# Mutating a minibinder against a Rieske domain

A phenylalanine, flanked by leucine and isoleucine side chains, lies at the heart of the site studied here, on a Rieske domain-containing protein from Sphingomonadales. The binder was a helical miniprotein of 68 residues. All structures and outcomes below were computed, not measured.

Target sequence: MSDWVAAAPLDQLQRKKKLVVQVNGEDVLVCLFEGEVYAMADLCVHKHKRLSKGLIFQGKMICPGHQWAFDLKTGWEQQWSRCQPVYDTRVVDGTVEIFPVPRIIDSNPEGCAVQVG

Starting binder: GPYDYKSMNDKQLRKFGMFLFSKIVKNQDDPRLYDYYMRIALAVYRYIKEIGKKELTREFKQAIDQLQ

Predicted starting complex, target first:
């Protein structure tokens, strides 16, 4: 069982809204949206643009490349039926923590699946 | 402007918002295109706020605030 990784102070995330942290050798975008913390791989699965340079609209992270937009909760991109890896998050004593194995979404009705590492 | 957003329903406005914000983030390093799409997004925001579209207004504001 993997231990949760300390990623950032919550107050830093509240100020910056988006942060990039290293988790198991991967750049992970951590963001705050409508009071909830989300985490996903920073490199877009399509053309490897940085989602941290993107924008959240309607609960989706818009990639700065080619109008790909990934659901914050599931990582699903509906137009192309592709999935961005997503990570579970929690807040403990004012610290944002990330579970370092990406969440499996095999049963996601949008069709996303994230490989178990 | 070149877009008739005042004739759009909510579903069309959400799709238009996705288009506009996608163009804005794509063109972050081109001030001319960034300003062009940002001005349209701000015009849509003011319009939907004026006509009382509360959910759309919140969605647009949240996106605009990320760019401020």
């Amino acid at each position: 069982m993997s231990d949760w990784v300390a990623a950032a102070p919550l107050d830093q995330l509240q100020r910056k809204k988006k942060l990039v942290v290293q988790v198991n050798g991967e750049d992970v975008l951590v963001c705050l949206f409508e009071g909830e913390v989300y985490a996903m791989a920073d490199l877009c699965v399509h053309k490897h643009k940085r989602l941290s340079k993107g924008l959240i609209f309607q609960g989706k992270m818009i990639c700065p490349g080619h109008q790909w937009a990934f659901d914050l909760k599931t990582g699903w991109e509906q137009q192309w039926s592709r999935c961005q890896p997503v990570y579970d998050t929690r807040v403990v004593d004012g610290t944002v923590e990330i579970f370092p194995v990406p969440r499996i979404i095999d049963s996601n009705p949008e069709g996303c699946a994230v490989q178990v590492g | 402007g070149p877009y008739d957003y005042k004739s759009m329903n909510d579903k069309q406005l959400r799709k238009f918002g996705m288009f506009l914000f996608s163009k804005i983030v794509k063109n972050q390093d081109d001030p001319r295109l960034y300003d062009y799409y940002m001005r349209i997004a701000l015009a849509v925001y003011r319009y939907i706020k004026e006509i009382g579209k509360k959910e759309l207004t919140r969605e647009f504001k949240q996106a605009i605030d990320q760019l401020q």

That phenylalanine is the target's Phe57, on a strand with Leu55 and Ile56. The binder's first and third helices covered this patch and the target's Ile62, while polar side chains reached the loops around it. Each candidate was made from, and compared with, the best design so far.

## 1. p.Leu67Tyr

The p.Leu67Tyr variant's engagement with the target likely intensified. Near the end of the binder's third helix, tyrosine lay against target Leu55, as leucine had. The new contacts arose elsewhere: binder Val25 reached target Ile62, Lys26 reached target Gln67, and binder Gln62 settled against target Glu34. This suggests a small adjustment of the whole interface. The mutation was carried forward.

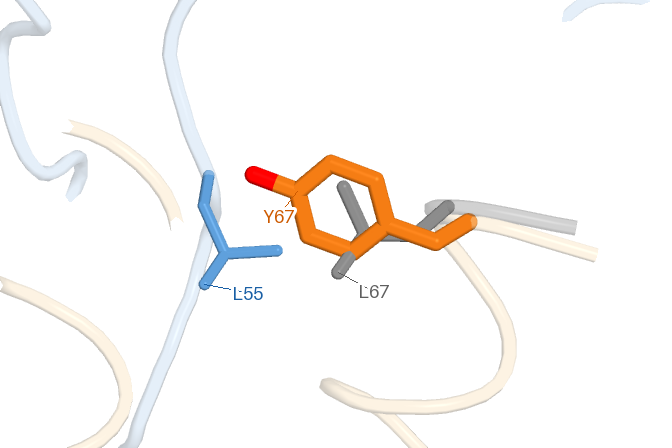
Binder p.Leu67Tyr beside target Leu55, with the old side chain gray, the new one orange and the target blue. In every panel, a dashed line is a polar contact in that particular model; the text goes by what most predictions agree on, which may be fewer bonds.

## 2. p.Ser22Met/p.Tyr34Phe/p.Ile48Leu

Introducing p.Ser22Met/p.Tyr34Phe/p.Ile48Leu brought a predicted improvement in binding. On the first helix, Ser22 had touched only target Gln67, whereas the longer, nonpolar methionine also reached target Ile62. Binder positions 34 and 48, on the second helix, made no lasting target contact before or after, and some third-helix contacts loosened. Covering Ile62 is a plausible source of the gain, though no mutation was tested alone. All three were kept.

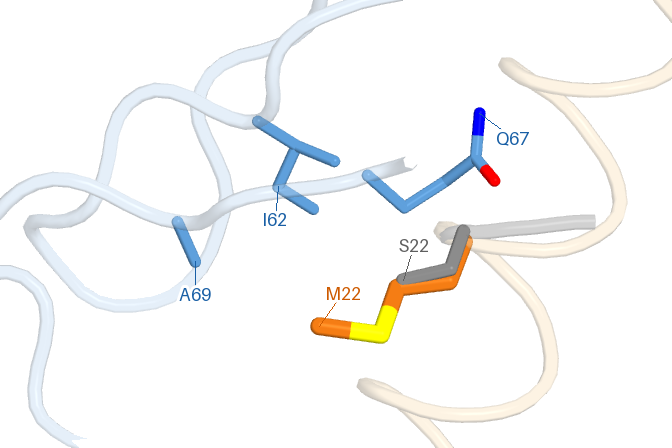
Binder p.Ser22Met with target Ile62, Gln67 and Ala69.

## 3. p.Met18Phe/p.Lys26Glu/p.Leu42Glu

According to the structural model, p.Met18Phe/p.Lys26Glu/p.Leu42Glu decreased binding. Phe18 retained methionine's contacts with target Phe57 and Ile62 and added Gln58 and Lys60. Glu26 still touched target Gln67, while binder Val25 lost target Gly54. Position 42 stayed off the interface, but replacing its leucine with a charge may have unsettled the binder's fold. Whichever mutation was responsible, a broader footprint at position 18 was not enough, and the candidate was dropped.

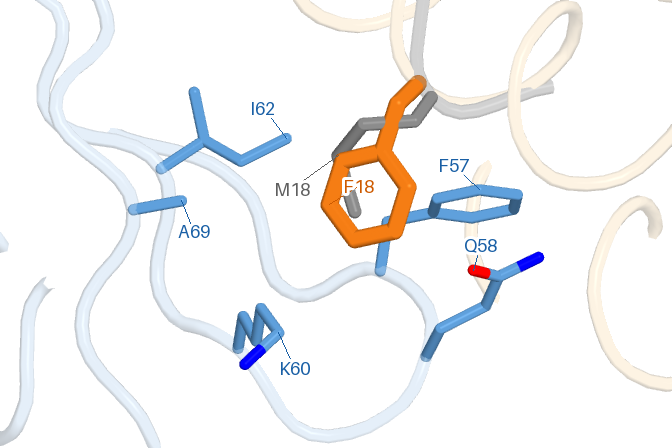
Binder p.Met18Phe with target Phe57, Gln58, Lys60 and Ile62.

## 4. p.Arg14Ile/p.Met22Ala/p.Gln28Asn

Put simply, p.Arg14Ile/p.Met22Ala/p.Gln28Asn was predicted to make the binder stick less tightly. Ile14 still met target Gln58, and Asn28 preserved the loop's hydrogen bond to the backbone of target Lys53. Ala22, however, no longer reached target Ile62. Binder Glu59 also moved its hydrogen bond to the backbone of target Gln58 and approached the like-charged Glu34. Lost packing and repulsion may both have contributed. None of the mutations was kept.

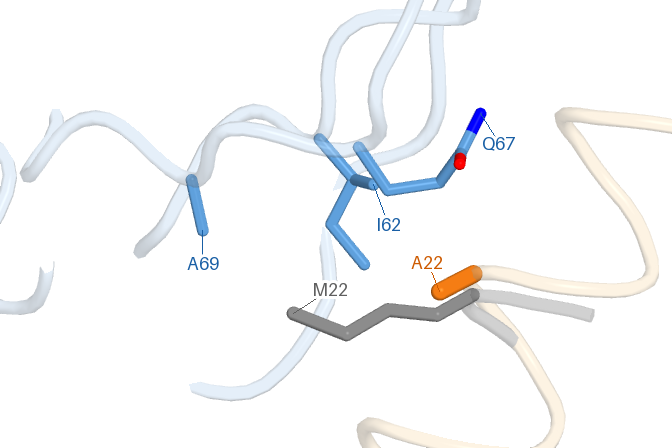
Binder p.Met22Ala with target Ile62, Gln67 and Ala69.

## 5. p.Met22Asn/p.Glu59Ser/p.Phe60Trp

The p.Met22Asn/p.Glu59Ser/p.Phe60Trp form was expected to grip the target far less tightly. Asn22, like serine and alanine, touched target Gln67 but missed Ile62. The short Ser59 gave up glutamate's hydrogen bond to target Gln58. Trp60 leaned on target Phe57, which phenylalanine had only grazed, but this apparently could not offset the losses. The set was discarded.

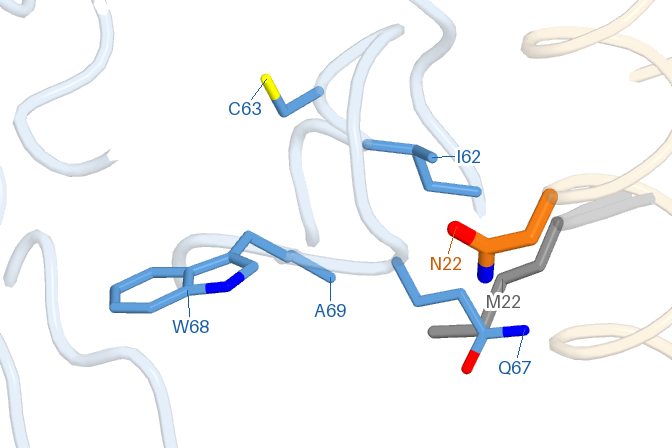
Binder p.Met22Asn with target Ile62, Gln67 and Ala69.

## 6. p.Arg58Asn/p.Ala63Ile/p.Tyr67His

As a result of p.Arg58Asn/p.Ala63Ile/p.Tyr67His, predicted affinity fell sharply, and the binder could not be placed reliably. Beforehand, Arg58 had formed a salt bridge with target Glu34, Ala63 had sat against Phe57, and Tyr67 against Leu55. Neutral asparagine cannot make that bridge, and branched isoleucine may have crowded the space alanine occupied. Their effects could not be separated, and the candidate was set aside.

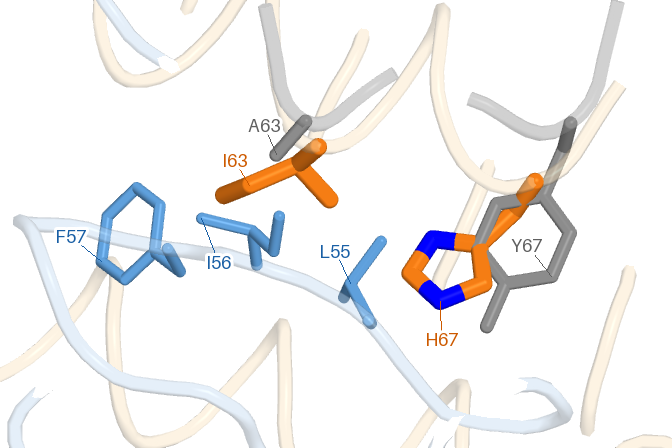
Binder p.Ala63Ile/p.Tyr67His, laid onto the earlier design's pose, with target Leu55, Ile56 and Phe57.

## 7. p.Gln66Leu

The p.Gln66Leu variant's engagement with the target likely faded drastically, and no trustworthy binding arrangement emerged. On the third helix, Gln66 had rested against target Leu55 and Ile56 while hydrogen bonding to the Ile56 backbone. Leucine suits nonpolar neighbors, but its side chain offers nothing to a polar backbone group, which probably explains the loss. Glutamine stayed.

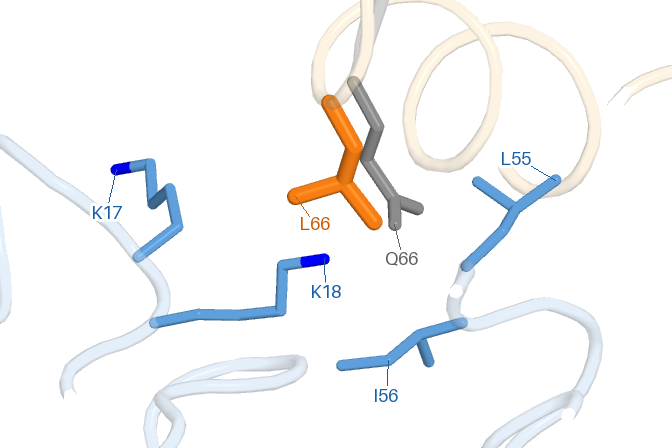
Binder p.Gln66Leu with target Lys18, Leu55 and Ile56.

## 8. p.Ala63Tyr

Introducing p.Ala63Tyr brought a steep decline in predicted binding and left the binder's position uncertain. Alanine's methyl group had lain directly against target Phe57, so a tyrosine ring probably had no room. The same crowding could account for the earlier candidate carrying Ile63. Alanine was retained.

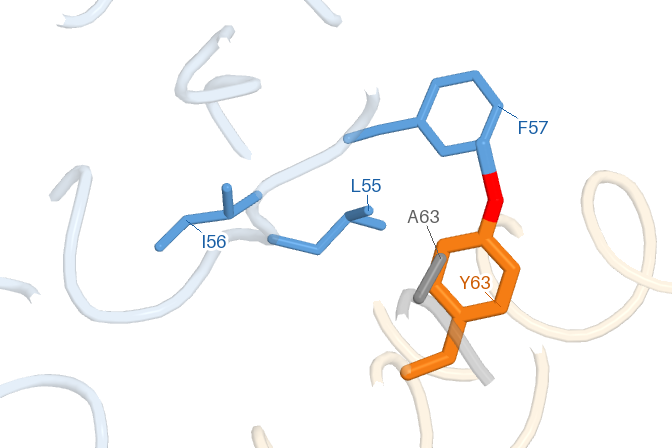
Binder p.Ala63Tyr with target Leu55, Ile56 and Phe57.

## 9. p.Gln66Ile

According to the structural model, p.Gln66Ile greatly decreased binding, with no dependable docked structure. Like leucine, isoleucine cannot replace glutamine's hydrogen bond to the backbone of target Ile56. A similar result from two nonpolar shapes pointed to the missing amide as the cause. The mutation was dropped.

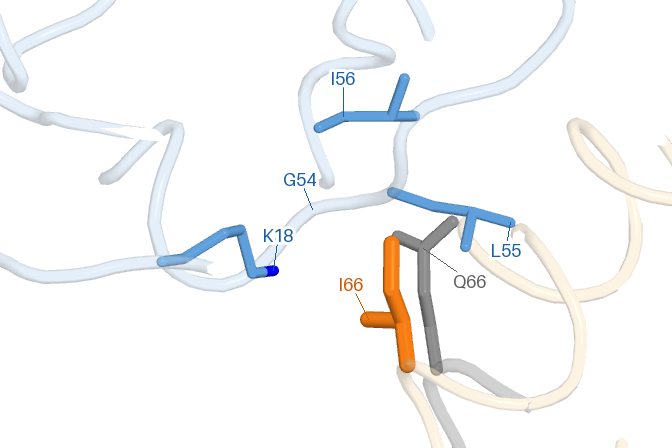
Binder p.Gln66Ile with target Gly54, Leu55 and Ile56.

## 10. p.Tyr67Glu

Put simply, p.Tyr67Glu was predicted to leave the binder sticking about as before. Glutamate still touched target Leu55, while binder Phe60 and Gln62 regained contact with target Phe57 and Phe33, respectively. Tolerance of a charge suggests that this position is partly exposed to solvent and does not need a ring. With no clear gain, Tyr67 remained.

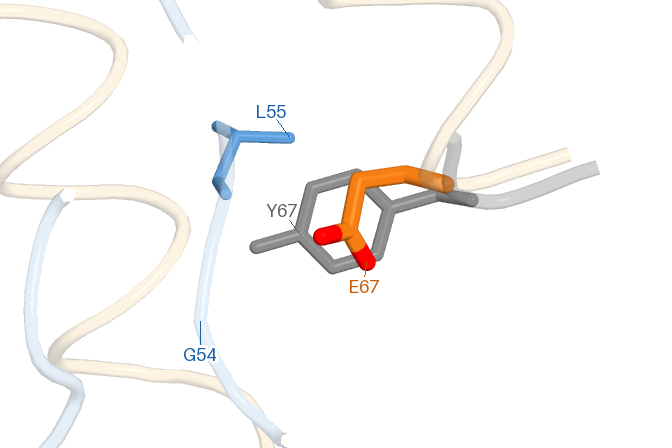
Binder p.Tyr67Glu with target Gly54 and Leu55.

## 11. p.Gln62Tyr/p.Ala63Ile/p.Tyr67Trp

The p.Gln62Tyr/p.Ala63Ile/p.Tyr67Trp form was expected to grip far less tightly, and its placement was unreliable. Binder Gln62 had only brushed target Phe33 and Glu34, Ala63 had met Phe57, and Tyr67 had met Leu55. All three side chains grew along one helix. Ile63 was again a suspect, although the two larger rings could also have interfered. Nothing was carried forward.

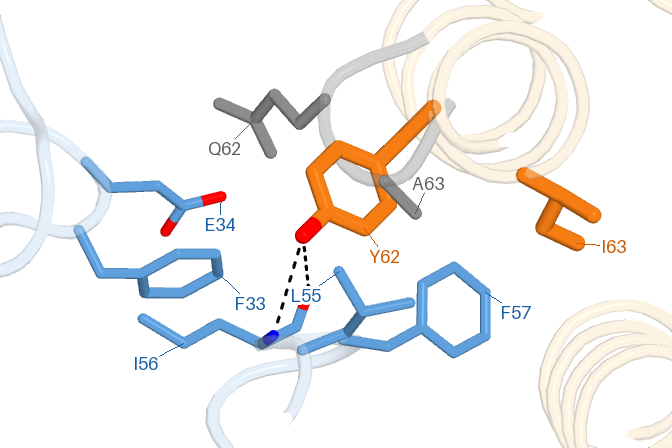
Binder p.Gln62Tyr/p.Ala63Ile with target Phe33, Glu34, Leu55 and Phe57.

## 12. p.Tyr67Leu

As a result of p.Tyr67Leu, predicted affinity increased. The restored leucine kept the contact with target Leu55. Binder Arg14 gained a backbone hydrogen bond with target Gln58, and Phe60 closed onto Phe57, though Val25 lost Gly54. This reversed the first mutation, yet both steps were favored. The mutations adopted in between may have changed what fitted best, but the local contacts do not explain the reversal. Leu67 was carried forward.

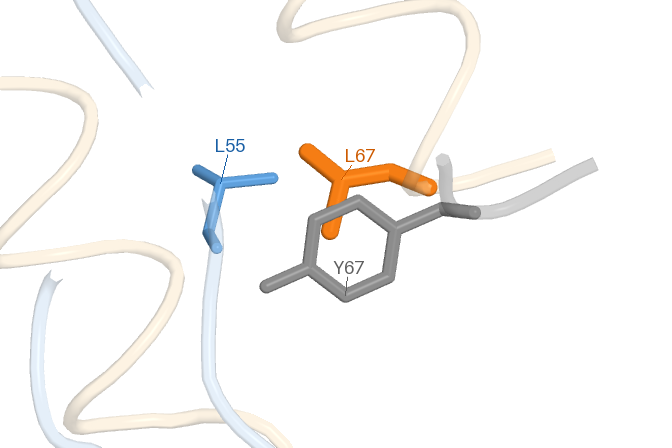
Binder p.Tyr67Leu beside target Leu55.

## 13. p.Gln66His

The p.Gln66His variant's engagement with the target likely faded severely, again without a credible bound arrangement. Histidine can form hydrogen bonds, but its rigid ring presumably could not meet the backbone of target Ile56 as glutamine's flexible amide had. Polarity alone seemed insufficient, and Gln66 stayed.

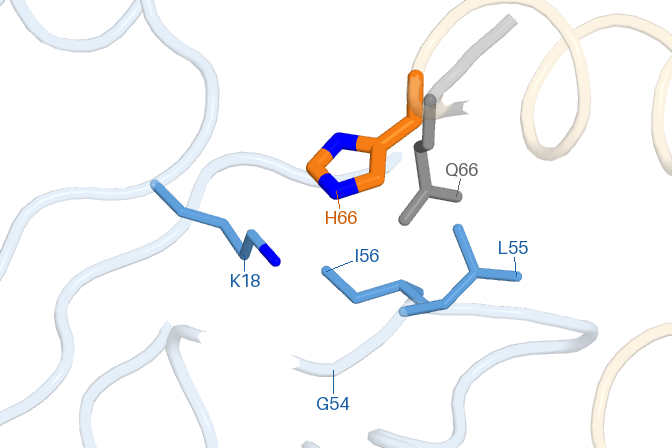
Binder p.Gln66His with target Gly54, Leu55 and Ile56.

## 14. p.Phe60Tyr

Introducing p.Phe60Tyr produced no appreciable shift in predicted binding. Both rings lay against target Phe57, and the added hydroxyl found no new partner on the target. The shared aromatic surface probably did the work. Phe60 was retained.

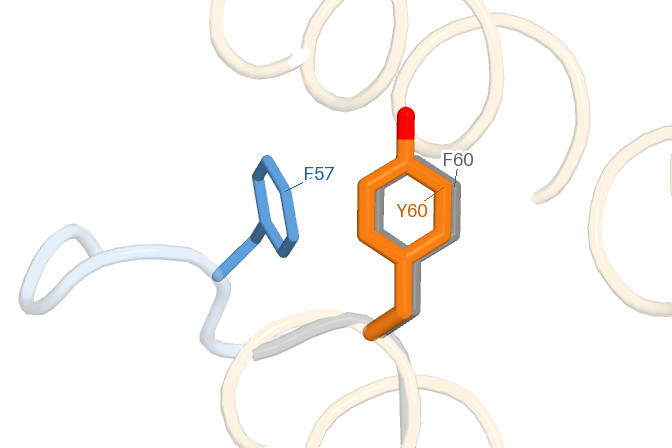
Binder p.Phe60Tyr beside target Phe57.

## 15. p.Phe21His/p.Arg58Lys/p.Glu59Lys

According to the structural model, p.Phe21His/p.Arg58Lys/p.Glu59Lys strongly decreased binding and left the complex poorly defined. Phe21 had spanned target Leu55 and Phe57, a nonpolar surface less suited to histidine. Lys58 kept the charge but not the geometry of the arginine paired with target Glu34, and Lys59 reversed the charge of the glutamate bonded to target Gln58. Any of these could have mattered, and all were discarded.

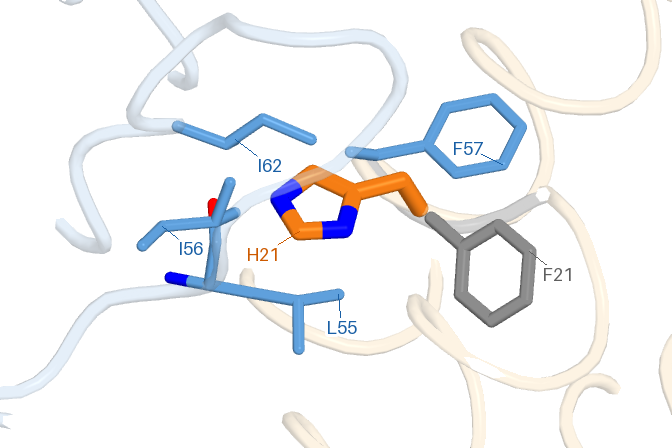
Binder p.Phe21His, laid onto the earlier design's pose, with target Leu55, Ile56, Phe57 and Ile62.

## 16. p.Ala41Val

Put simply, p.Ala41Val was predicted to make the binder stick much less tightly. Neither residue made lasting target contact from this second-helix position. Even so, binder Arg14 lost its backbone hydrogen bond with target Gln58, Val25 lost Ile62, and Lys26 lost Gln67, although Met22 gained Leu55. The bulkier valine may have displaced the first helix from within the binder. Alanine stayed.

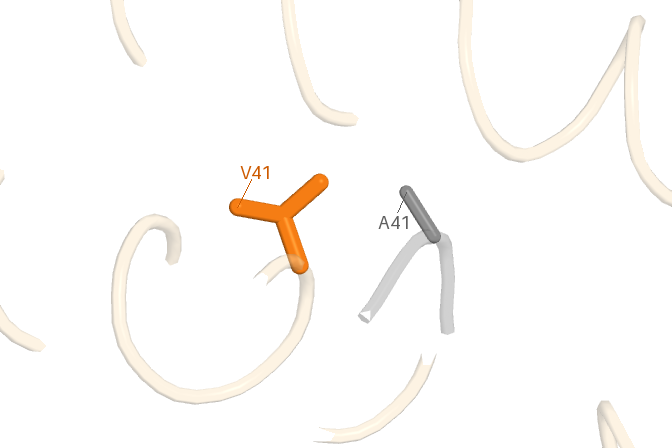
Binder p.Ala41Val, with no target residue close enough to be drawn.

## The resulting design

Candidate 12 was the best overall, differing from the start by p.Ser22Met/p.Tyr34Phe/p.Ile48Leu. Its predicted binding was far better than the starting design's, and its interface was modelled with confidence.

Final binder: GPYDYKSMNDKQLRKFGMFLFMKIVKNQDDPRLFDYYMRIALAVYRYLKEIGKKELTREFKQAIDQLQ

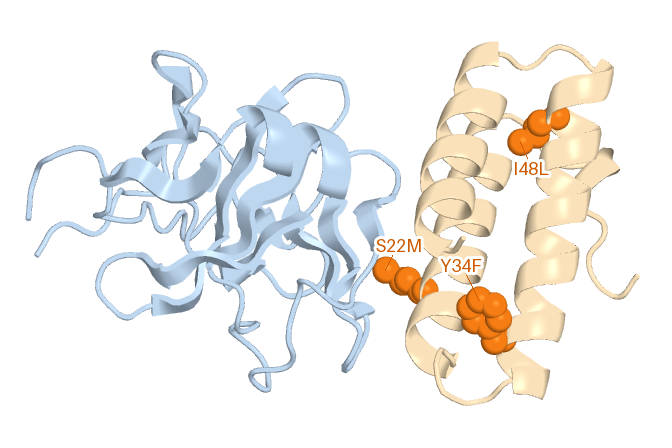
The final complex, with the target pale blue, the binder pale orange and side chains that differ from the start as orange spheres.

## What this target wants

The predictions favored nonpolar cover for target Leu55, Phe57 and Ile62, supplied by binder Met18, Phe21, Met22, Val25 and Phe60. At position 22 they appeared to prefer a side chain long enough to reach Ile62, though it was never varied alone. Position 60 accepted phenylalanine or tyrosine. Position 67 tolerated varied chemistry, with leucine preferred in the end.

The clearest preferences were glutamine at binder position 66, bonded to the backbone of target Ile56, and little bulk at position 63, facing Phe57. Around the rim, the best model retained binder Arg58 and Gln62 at target Glu34, Arg14 and Glu59 at Gln58, and Gln28 at the Lys53 backbone, although none was tested singly.

Above all, the predictions argued against replacing binder Gln66, enlarging Ala63, or swapping Ala41 for valine behind the interface.